How does a binder grip a helical surface where greasy side chains lie among glutamates and small polar groups? It has to cover the nonpolar patches without stranding the charges beside them. Here a nanobody faces that problem on a ClbS/DfsB family four-helix bundle protein from Bacillaceae.

Target: MARPQNKEDLIQASNDHFAELFQRIQSIPEPLRTNEFEFPGLNRSIRDLICHLHEWHLFLENWYTTGMNGEKPAMPAEGYTWRTTPDLNRSIQEKYSRTELSVGIDLVKESHERMMELIESHTNEELFTKKYYKWPGTSSLGAYFVSNTSSHYVWANKIIKKYENHLKRNKVSHKN

Starting nanobody: EVQLVESGGGLVQAGGSLRLSCVASGITDFKHLLAWYRQPPGNERDWVATILGTLIQYADSVKGRFTVSRDNAKNTLYLQMNSLEPEDTATYYCWDQRHKIWGQGTLVTVSS

Backbone model:
Amino acid sequence: MARPQNKEDLIQASNDHFAELFQRIQSIPEPLRTNEFEFPGLNRSIRDLICHLHEWHLFLENWYTTGMNGEKPAMPAEGYTWRTTPDLNRSIQEKYSRTELSVGIDLVKESHERMMELIESHTNEELFTKKYYKWPGTSSLGAYFVSNTSSHYVWANKIIKKYENHLKRNKVSHKN
Amino acid sequence: EVQLVESGGGLVQAGGSLRLSCVASGITDFKHLLAWYRQPPGNERDWVATILGTLIQYADSVKGRFTVSRDNAKNTLYLQMNSLEPEDTATYYCWDQRHKIWGQGTLVTVSS
């Protein structure tokens, strides 16, 4: 999937991939939606994936509000650097380790809606002209949204697709 | 049309408290970024506080003294101001980022 390079494409891709994510989850039988994945990775379940998406929305909200008010945000989070993002992601998984899947779904739907509202409140030039705002550095504001919405949802969809394929293999195996 | 109306300003002695309200009228969805700003006499508007979802941020000069809250059923944003100082004297404005509108402001005067 091509990375969005303008406001209209960003909004469309983010909403399409978000809807695809939930259509894919819903296609999995309800008892199987809470299982741990049998393949390796930090995020062990659908719950882990969607809470991970949600937390990165919250990080972006913090960067945005801090930066737009003229201060330099601590990116990706307080006490972390981009080099220590793997440690940050482990802390996210632990933070949500007891969150019910239904609660995680509500959280990410709400934060996705807030992401779309922030994007809508900016012009295409504000979003996709590099260095238009100081706090994103050499990147664009829109690139930060792409990474935390459309592209992030593509990543999550791929992992859930992998889980679907695993379920199909197990179902065929049991028939025999 | 969407309008914002601030109220609750007035004259107060240093150390006192005030609660400001910002009521939205017209068709609005209060789920987006809202903020309080203030404009001291003869100065630029300064950011005071922002609310976005569960995130609330404050300017350093008001942390611990001011509290933002909202009542979505009433489309109202609040600013509780405690331990007021003469430096807090300003016209206070609410900002709705989705609609790109300001209220008309409410004056707070803090006397020493």

All structures and binding outcomes here come from a prediction model, not from experiments. Numbering runs sequentially along each chain, without an antibody scheme. Each mutant is made from and compared with the current lead, initially the starting nanobody.

## Position 98

What does R98->N do in the binder's CDR3?

Result: Predicted binding is essentially unchanged, so the lead stays. R98 lies against target E117 and E120, forming a salt bridge with E117, whereas asparagine only grazes S121. Binder K31 takes up a bridge to E117, which may compensate.

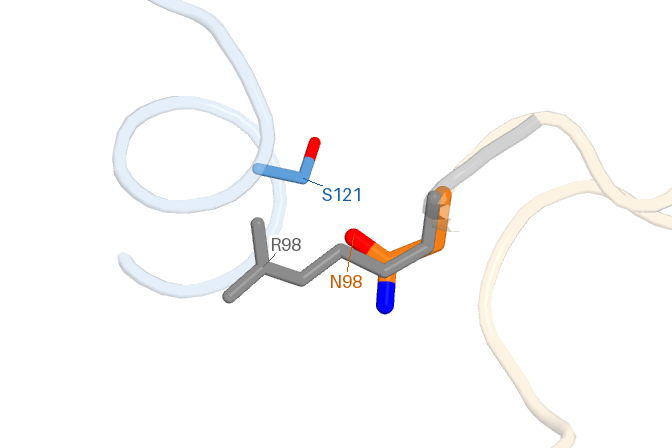
R98->N near target S121, with the old side chain gray, the new one orange and target residues blue. In every panel, a dashed line is a polar contact in that particular model; the text follows the consensus of the predictions, so the two can differ.

## Positions 98 and 100

How about R98->Y with K100->L, both in CDR3?

Result: The pair is expected to hurt badly. The model finds no convincing placement for the mutant. Two positive charges disappear beside an acidic surface, along with the amine K100 offers to the target's S121 backbone, but their effects cannot be separated.

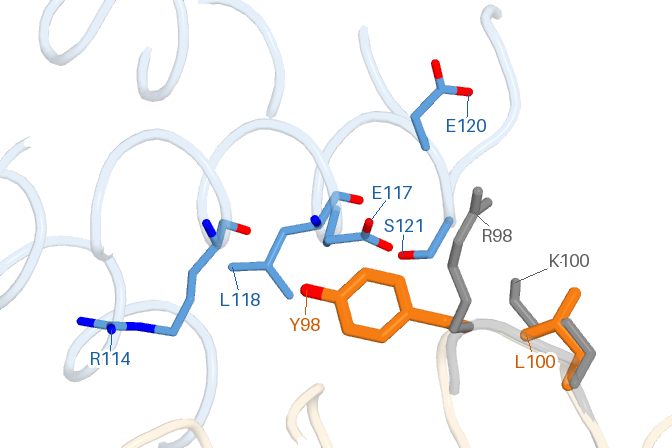
R98->Y and K100->L overlaid on the lead's pose near target E117, E120 and S121.

## Position 52

What happens with L52->Q in CDR2?

Result: This mutation is predicted to impair binding severely. L52 nestles against target E61, T65 and L118, and with glutamine the complex becomes uncertain. A polar amide is probably a poor substitute for leucine against these side-chain carbons.

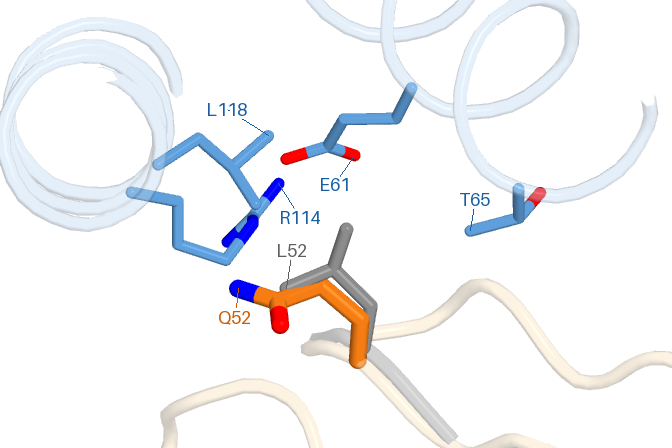
L52->Q overlaid on the lead's pose near target E61, T65 and L118.

## Positions 33 and 50

What comes of L33->H in CDR1 plus T50->R in CDR2?

Result: By the model, this mutant is far less likely to bind. No reliable pose emerges. Histidine replaces a leucine resting on target Y64, while bulky arginine replaces a threonine that just brushes T65 and N69. Either could be responsible.

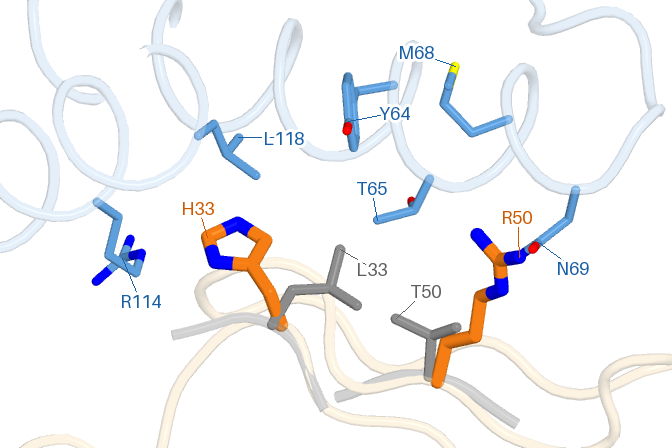
L33->H and T50->R overlaid on the lead's pose near target Y64, T65 and N69.

## Position 97

How does Q97->Y fare in CDR3?

Result: It is computed to be strongly unfavorable. Q97 hydrogen-bonds to target Y64 and S121, and the tyrosine mutant has no dependable docking position. A rigid ring may not fit where the flexible amide does.

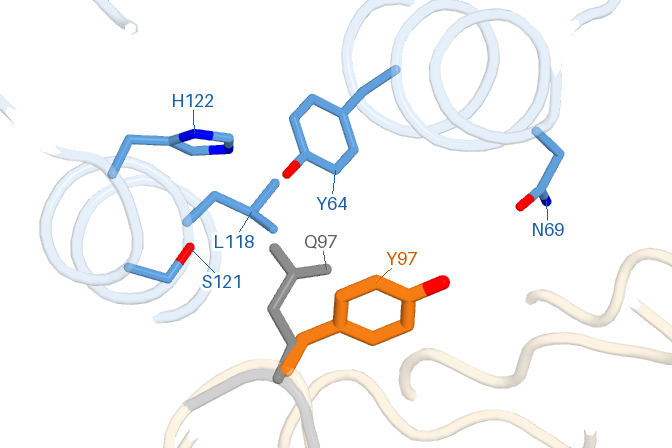
Q97->Y overlaid on the lead's pose near target Y64 and S121.

## Positions 53 and 57

What follows from G53->D and Q57->L in CDR2?

Result: Together they are expected to hurt. D53 gains a salt bridge to target R114. L57 lies against T65 and T66 but cannot reproduce glutamine's hydrogen bonds to them and to N62. The binder's Q97 also loses its bond to Y64, and R98 its bridge to E117. The losses appear to outweigh the gains.

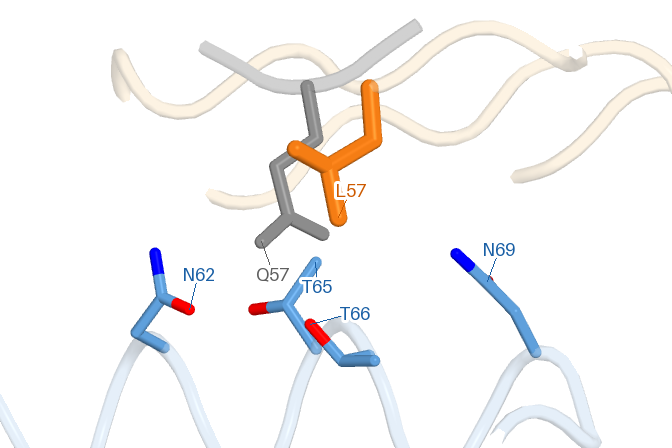
Q57->L beside target N62, T65, T66 and N69.

## Positions 33 and 98

What if L33->P accompanies R98->Y?

Result: The model rates this mutant much less likely to bind. Proline meets target L118 in place of Y64, while tyrosine keeps contact with E120 but cannot form a salt bridge with E117. Proline may also distort CDR1, though neither mutation is tested alone.

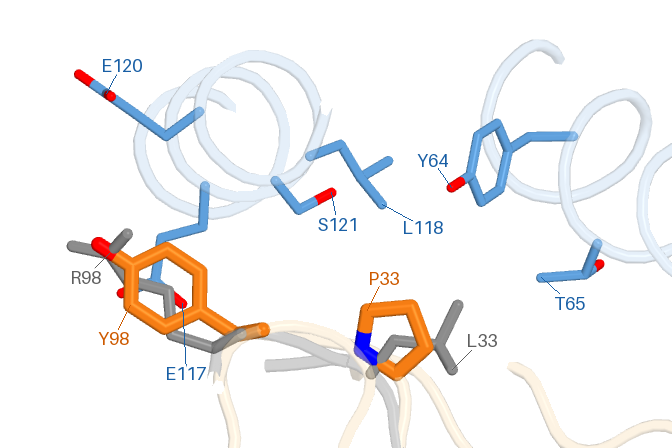
L33->P and R98->Y near target Y64, E117, L118 and E120.

## Positions 33 and 57

How do L33->I and Q57->S perform together?

Result: A large impairment of binding is predicted. The model cannot settle on a complex. Isoleucine branches closer to the backbone than leucine and may fit target Y64 differently, while serine lacks glutamine's reach toward N62 and T66. This mutant alone cannot tell us which matters.

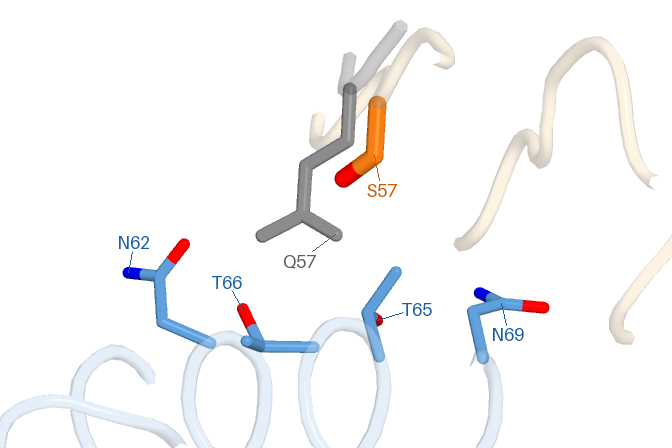
Q57->S near target N62, T65, T66 and N69.

## Position 33

What about L33->E on its own?

Result: The mutation is expected to hurt greatly. Again there is no trustworthy pose. Putting a carboxylate against target Y64, near L118, probably means stripping water from a charge without giving it a partner.

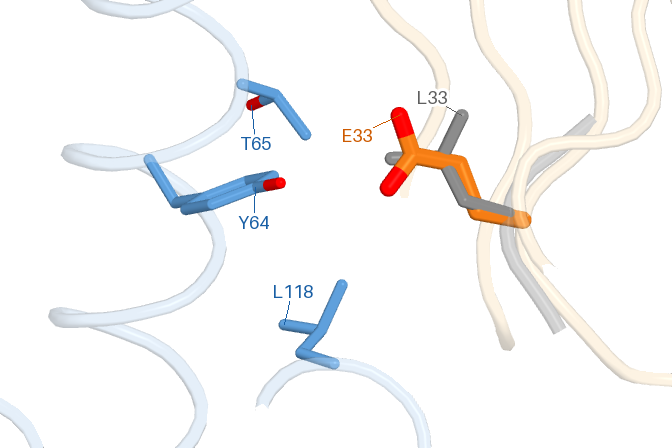
L33->E overlaid on the lead's pose near target Y64, T65 and L118.

## Positions 31 and 53

What is the effect of K31->R in CDR1 with G53->D?

Result: The pair is computed to be about neutral and is not kept. Both positions go from marginal contact to salt bridges, R31 with target E117 and D53 with R114. However, binder R98 loses its own E117 bridge, and Q57 and Q97 each give up hydrogen bonding, to T65 and Y64 respectively. It looks like an even trade.

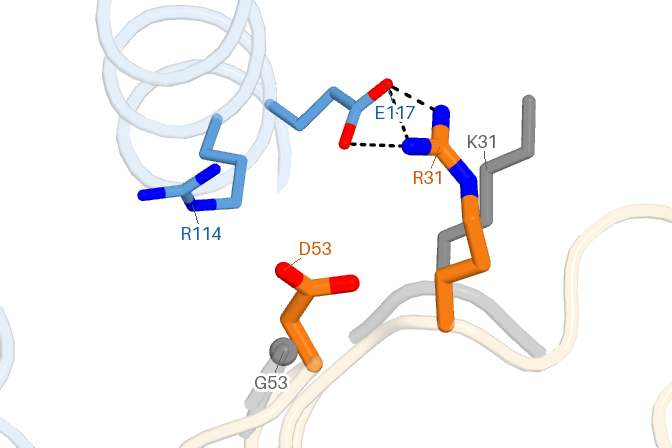
K31->R and G53->D beside target R114 and E117.

## Position 52 again

Where does L52->P leave the design?

Result: It is far less likely to bind, by the model. As with glutamine, the docking is unresolved. Proline is nonpolar, but it is short and constrains the backbone, so leucine's reach toward target E61, T65 and L118 probably matters too.

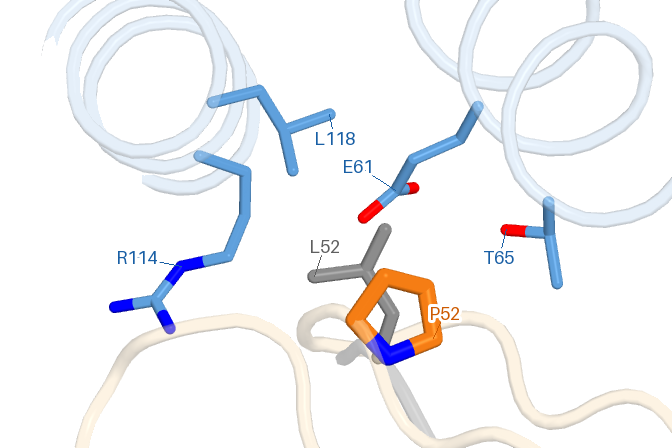
L52->P near target E61, T65 and L118.

## Positions 33 and 55

What do L33->Q and the CDR2 mutation L55->N bring?

Result: The combination is computed to be highly unfavorable. It yields no credible complex. Amides replace both the leucine on target Y64 and the one on E61 and T65, plausibly weakening nonpolar contact at either site.

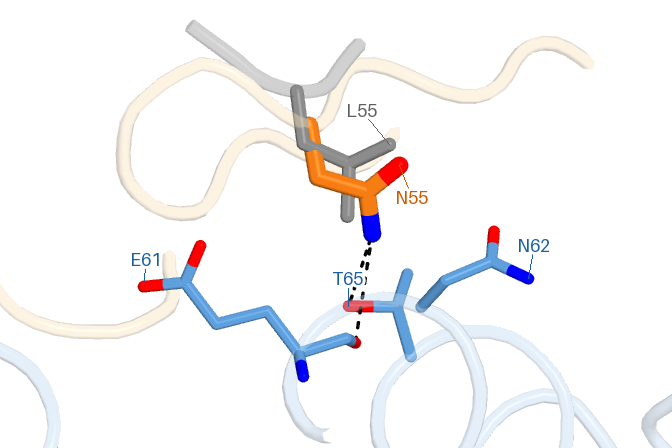
L55->N near target E61, N62 and T65.

## Positions 31 and 57

How does K31->F do alongside Q57->S?

Result: This mutant is predicted to improve binding and becomes the current lead. Where lysine only skimmed target E113 and R114, phenylalanine sits against E61, R114, E117 and L118, and its backbone hydrogen-bonds to E117. The ring seems to exploit the carbon stems of the charged residues.

S57 trades glutamine's hydrogen bonds for one to target N69, which binder T50 now also bonds. Binder L33 gains M68 and L52 gains Y64, while R98 loses its E117 bridge. Neither mutation can take sole credit, but serine is evidently tolerated here, casting suspicion on L33->I in the earlier pairing.

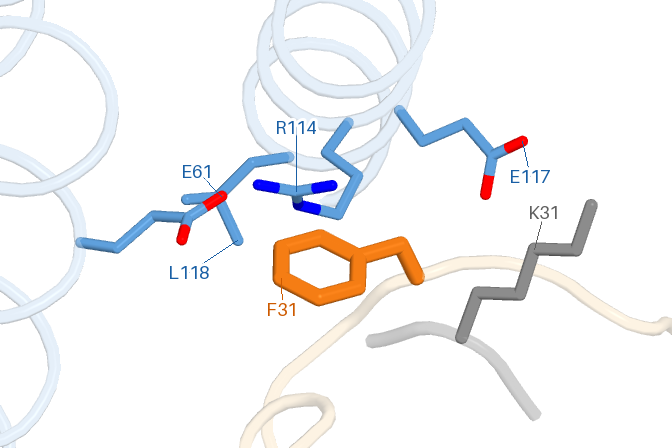
K31->F beside target E61, R114, E117 and L118.

## Position 55

What does L55->Q do to this lead?

Result: It is expected to hurt. Leucine covers target E61, N62 and T65, but glutamine keeps only E61. The smaller contact patch likely explains the loss, and the mutation is dropped.

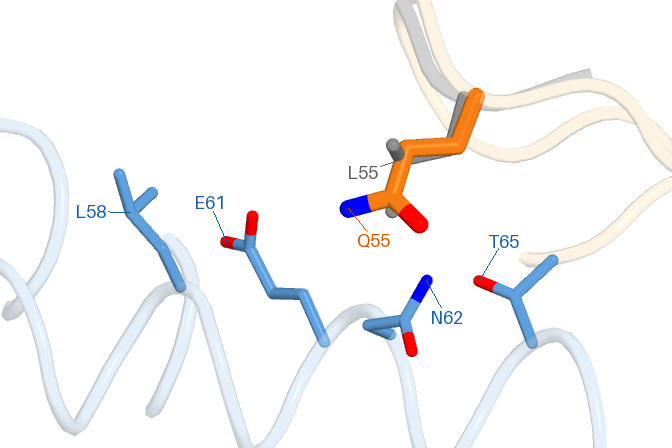
L55->Q near target L58, E61, N62 and T65.

## Position 29

What happens with D29->S in CDR1?

Result: The change is computed to be favorable and is carried forward. Both residues make only glancing contact with target E117, so direct contacts do not explain it. Removing a negative charge near the target's glutamates may ease repulsion.

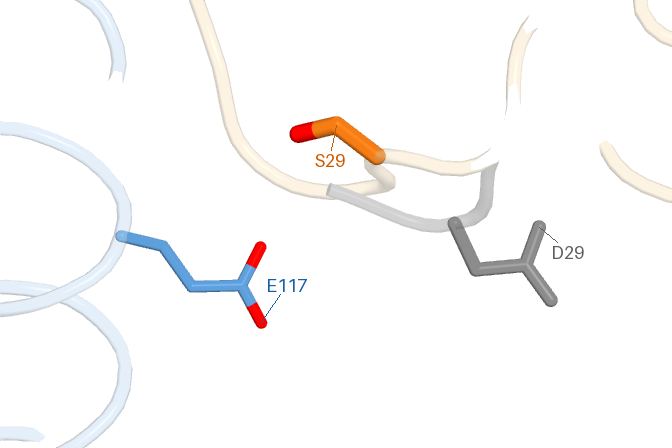
D29->S near target E117.

## Positions 31 and 50

How do F31->R and T50->E fare?

Result: They are predicted to impair binding sharply. The model no longer places the binder with any certainty. The mutant gives up the ring against target E61, R114, E117 and L118, and puts a negative charge where threonine bonds to N69. Either could be costly.

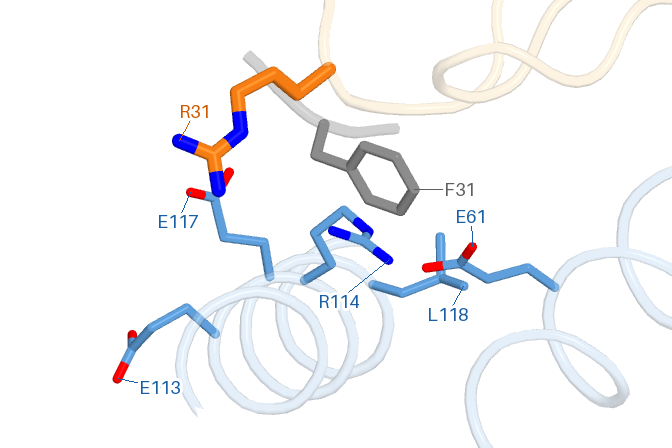
F31->R overlaid on the lead's pose near target E61, R114, E117 and L118.

## Positions 50 and 56

What comes of T50->N with I56->T, both in CDR2?

Result: The pair is expected to help, giving a new lead. Position 50 moves its hydrogen bond from target N69 to the T65 backbone, which binder S57 now bonds as well. T56 only brushes T65, where isoleucine had no consistent contact. Binder Q97 gains a hydrogen bond to E126, while W47 loses one to N69. Anchoring to the backbone may steady CDR2, though the two mutations are not tested separately.

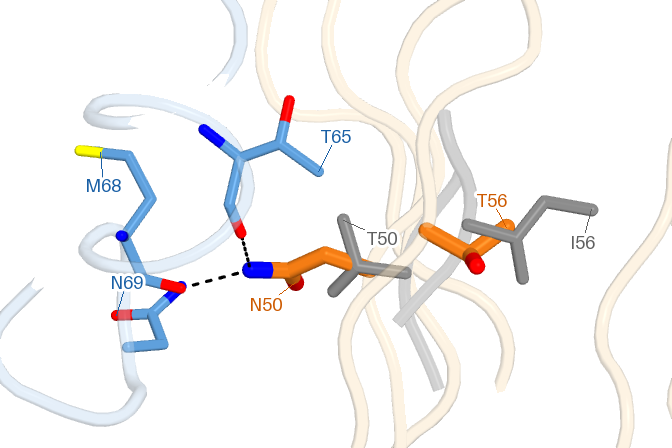
T50->N and I56->T near target T65, M68 and N69.

## What this target wants

The best design carries D29->S, K31->F, T50->N, I56->T and Q57->S. It is far more likely to bind than the start, by the model, and its predicted interface is well defined.

Final nanobody: EVQLVESGGGLVQAGGSLRLSCVASGITSFFHLLAWYRQPPGNERDWVANILGTLTSYADSVKGRFTVSRDNAKNTLYLQMNSLEPEDTATYYCWDQRHKIWGQGTLVTVSS

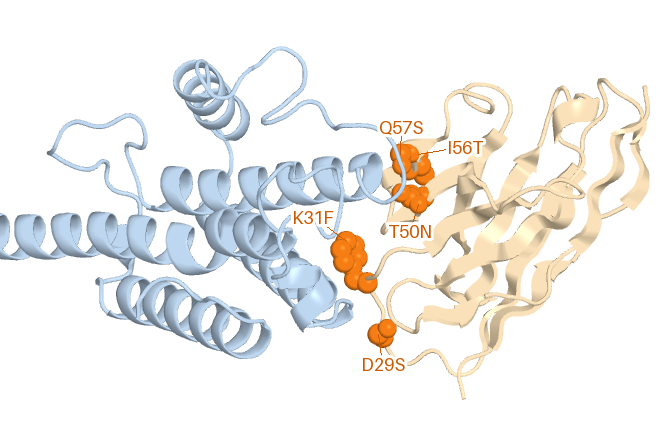
The final complex, with the target pale blue, the binder pale orange and the mutated side chains as orange spheres.

The predictions favor a nonpolar core. Binder F31 covers target L118 and its charged neighbors, L33 rests on Y64 and M68, L52 spans E61, Y64, T65 and L118, and L55 lies over E61, N62 and T65.

Around that core they favor modest polar side chains: N50 and S57 for the target's T65 backbone, Q97 for E126, and an uncharged serine at 29. Binder K100 forms a salt bridge with E126, while framework Y37 and W47 meet N69.

They disfavor glutamine at 52 or 55, proline at 52 and tyrosine at 97. Every mutant that replaces L33 fares badly, although only glutamate is tested alone. Added salt bridges bring no predicted net gain in the combinations tried, so the predictions favor preserving the leucines and fitting hydrogen bonds around them.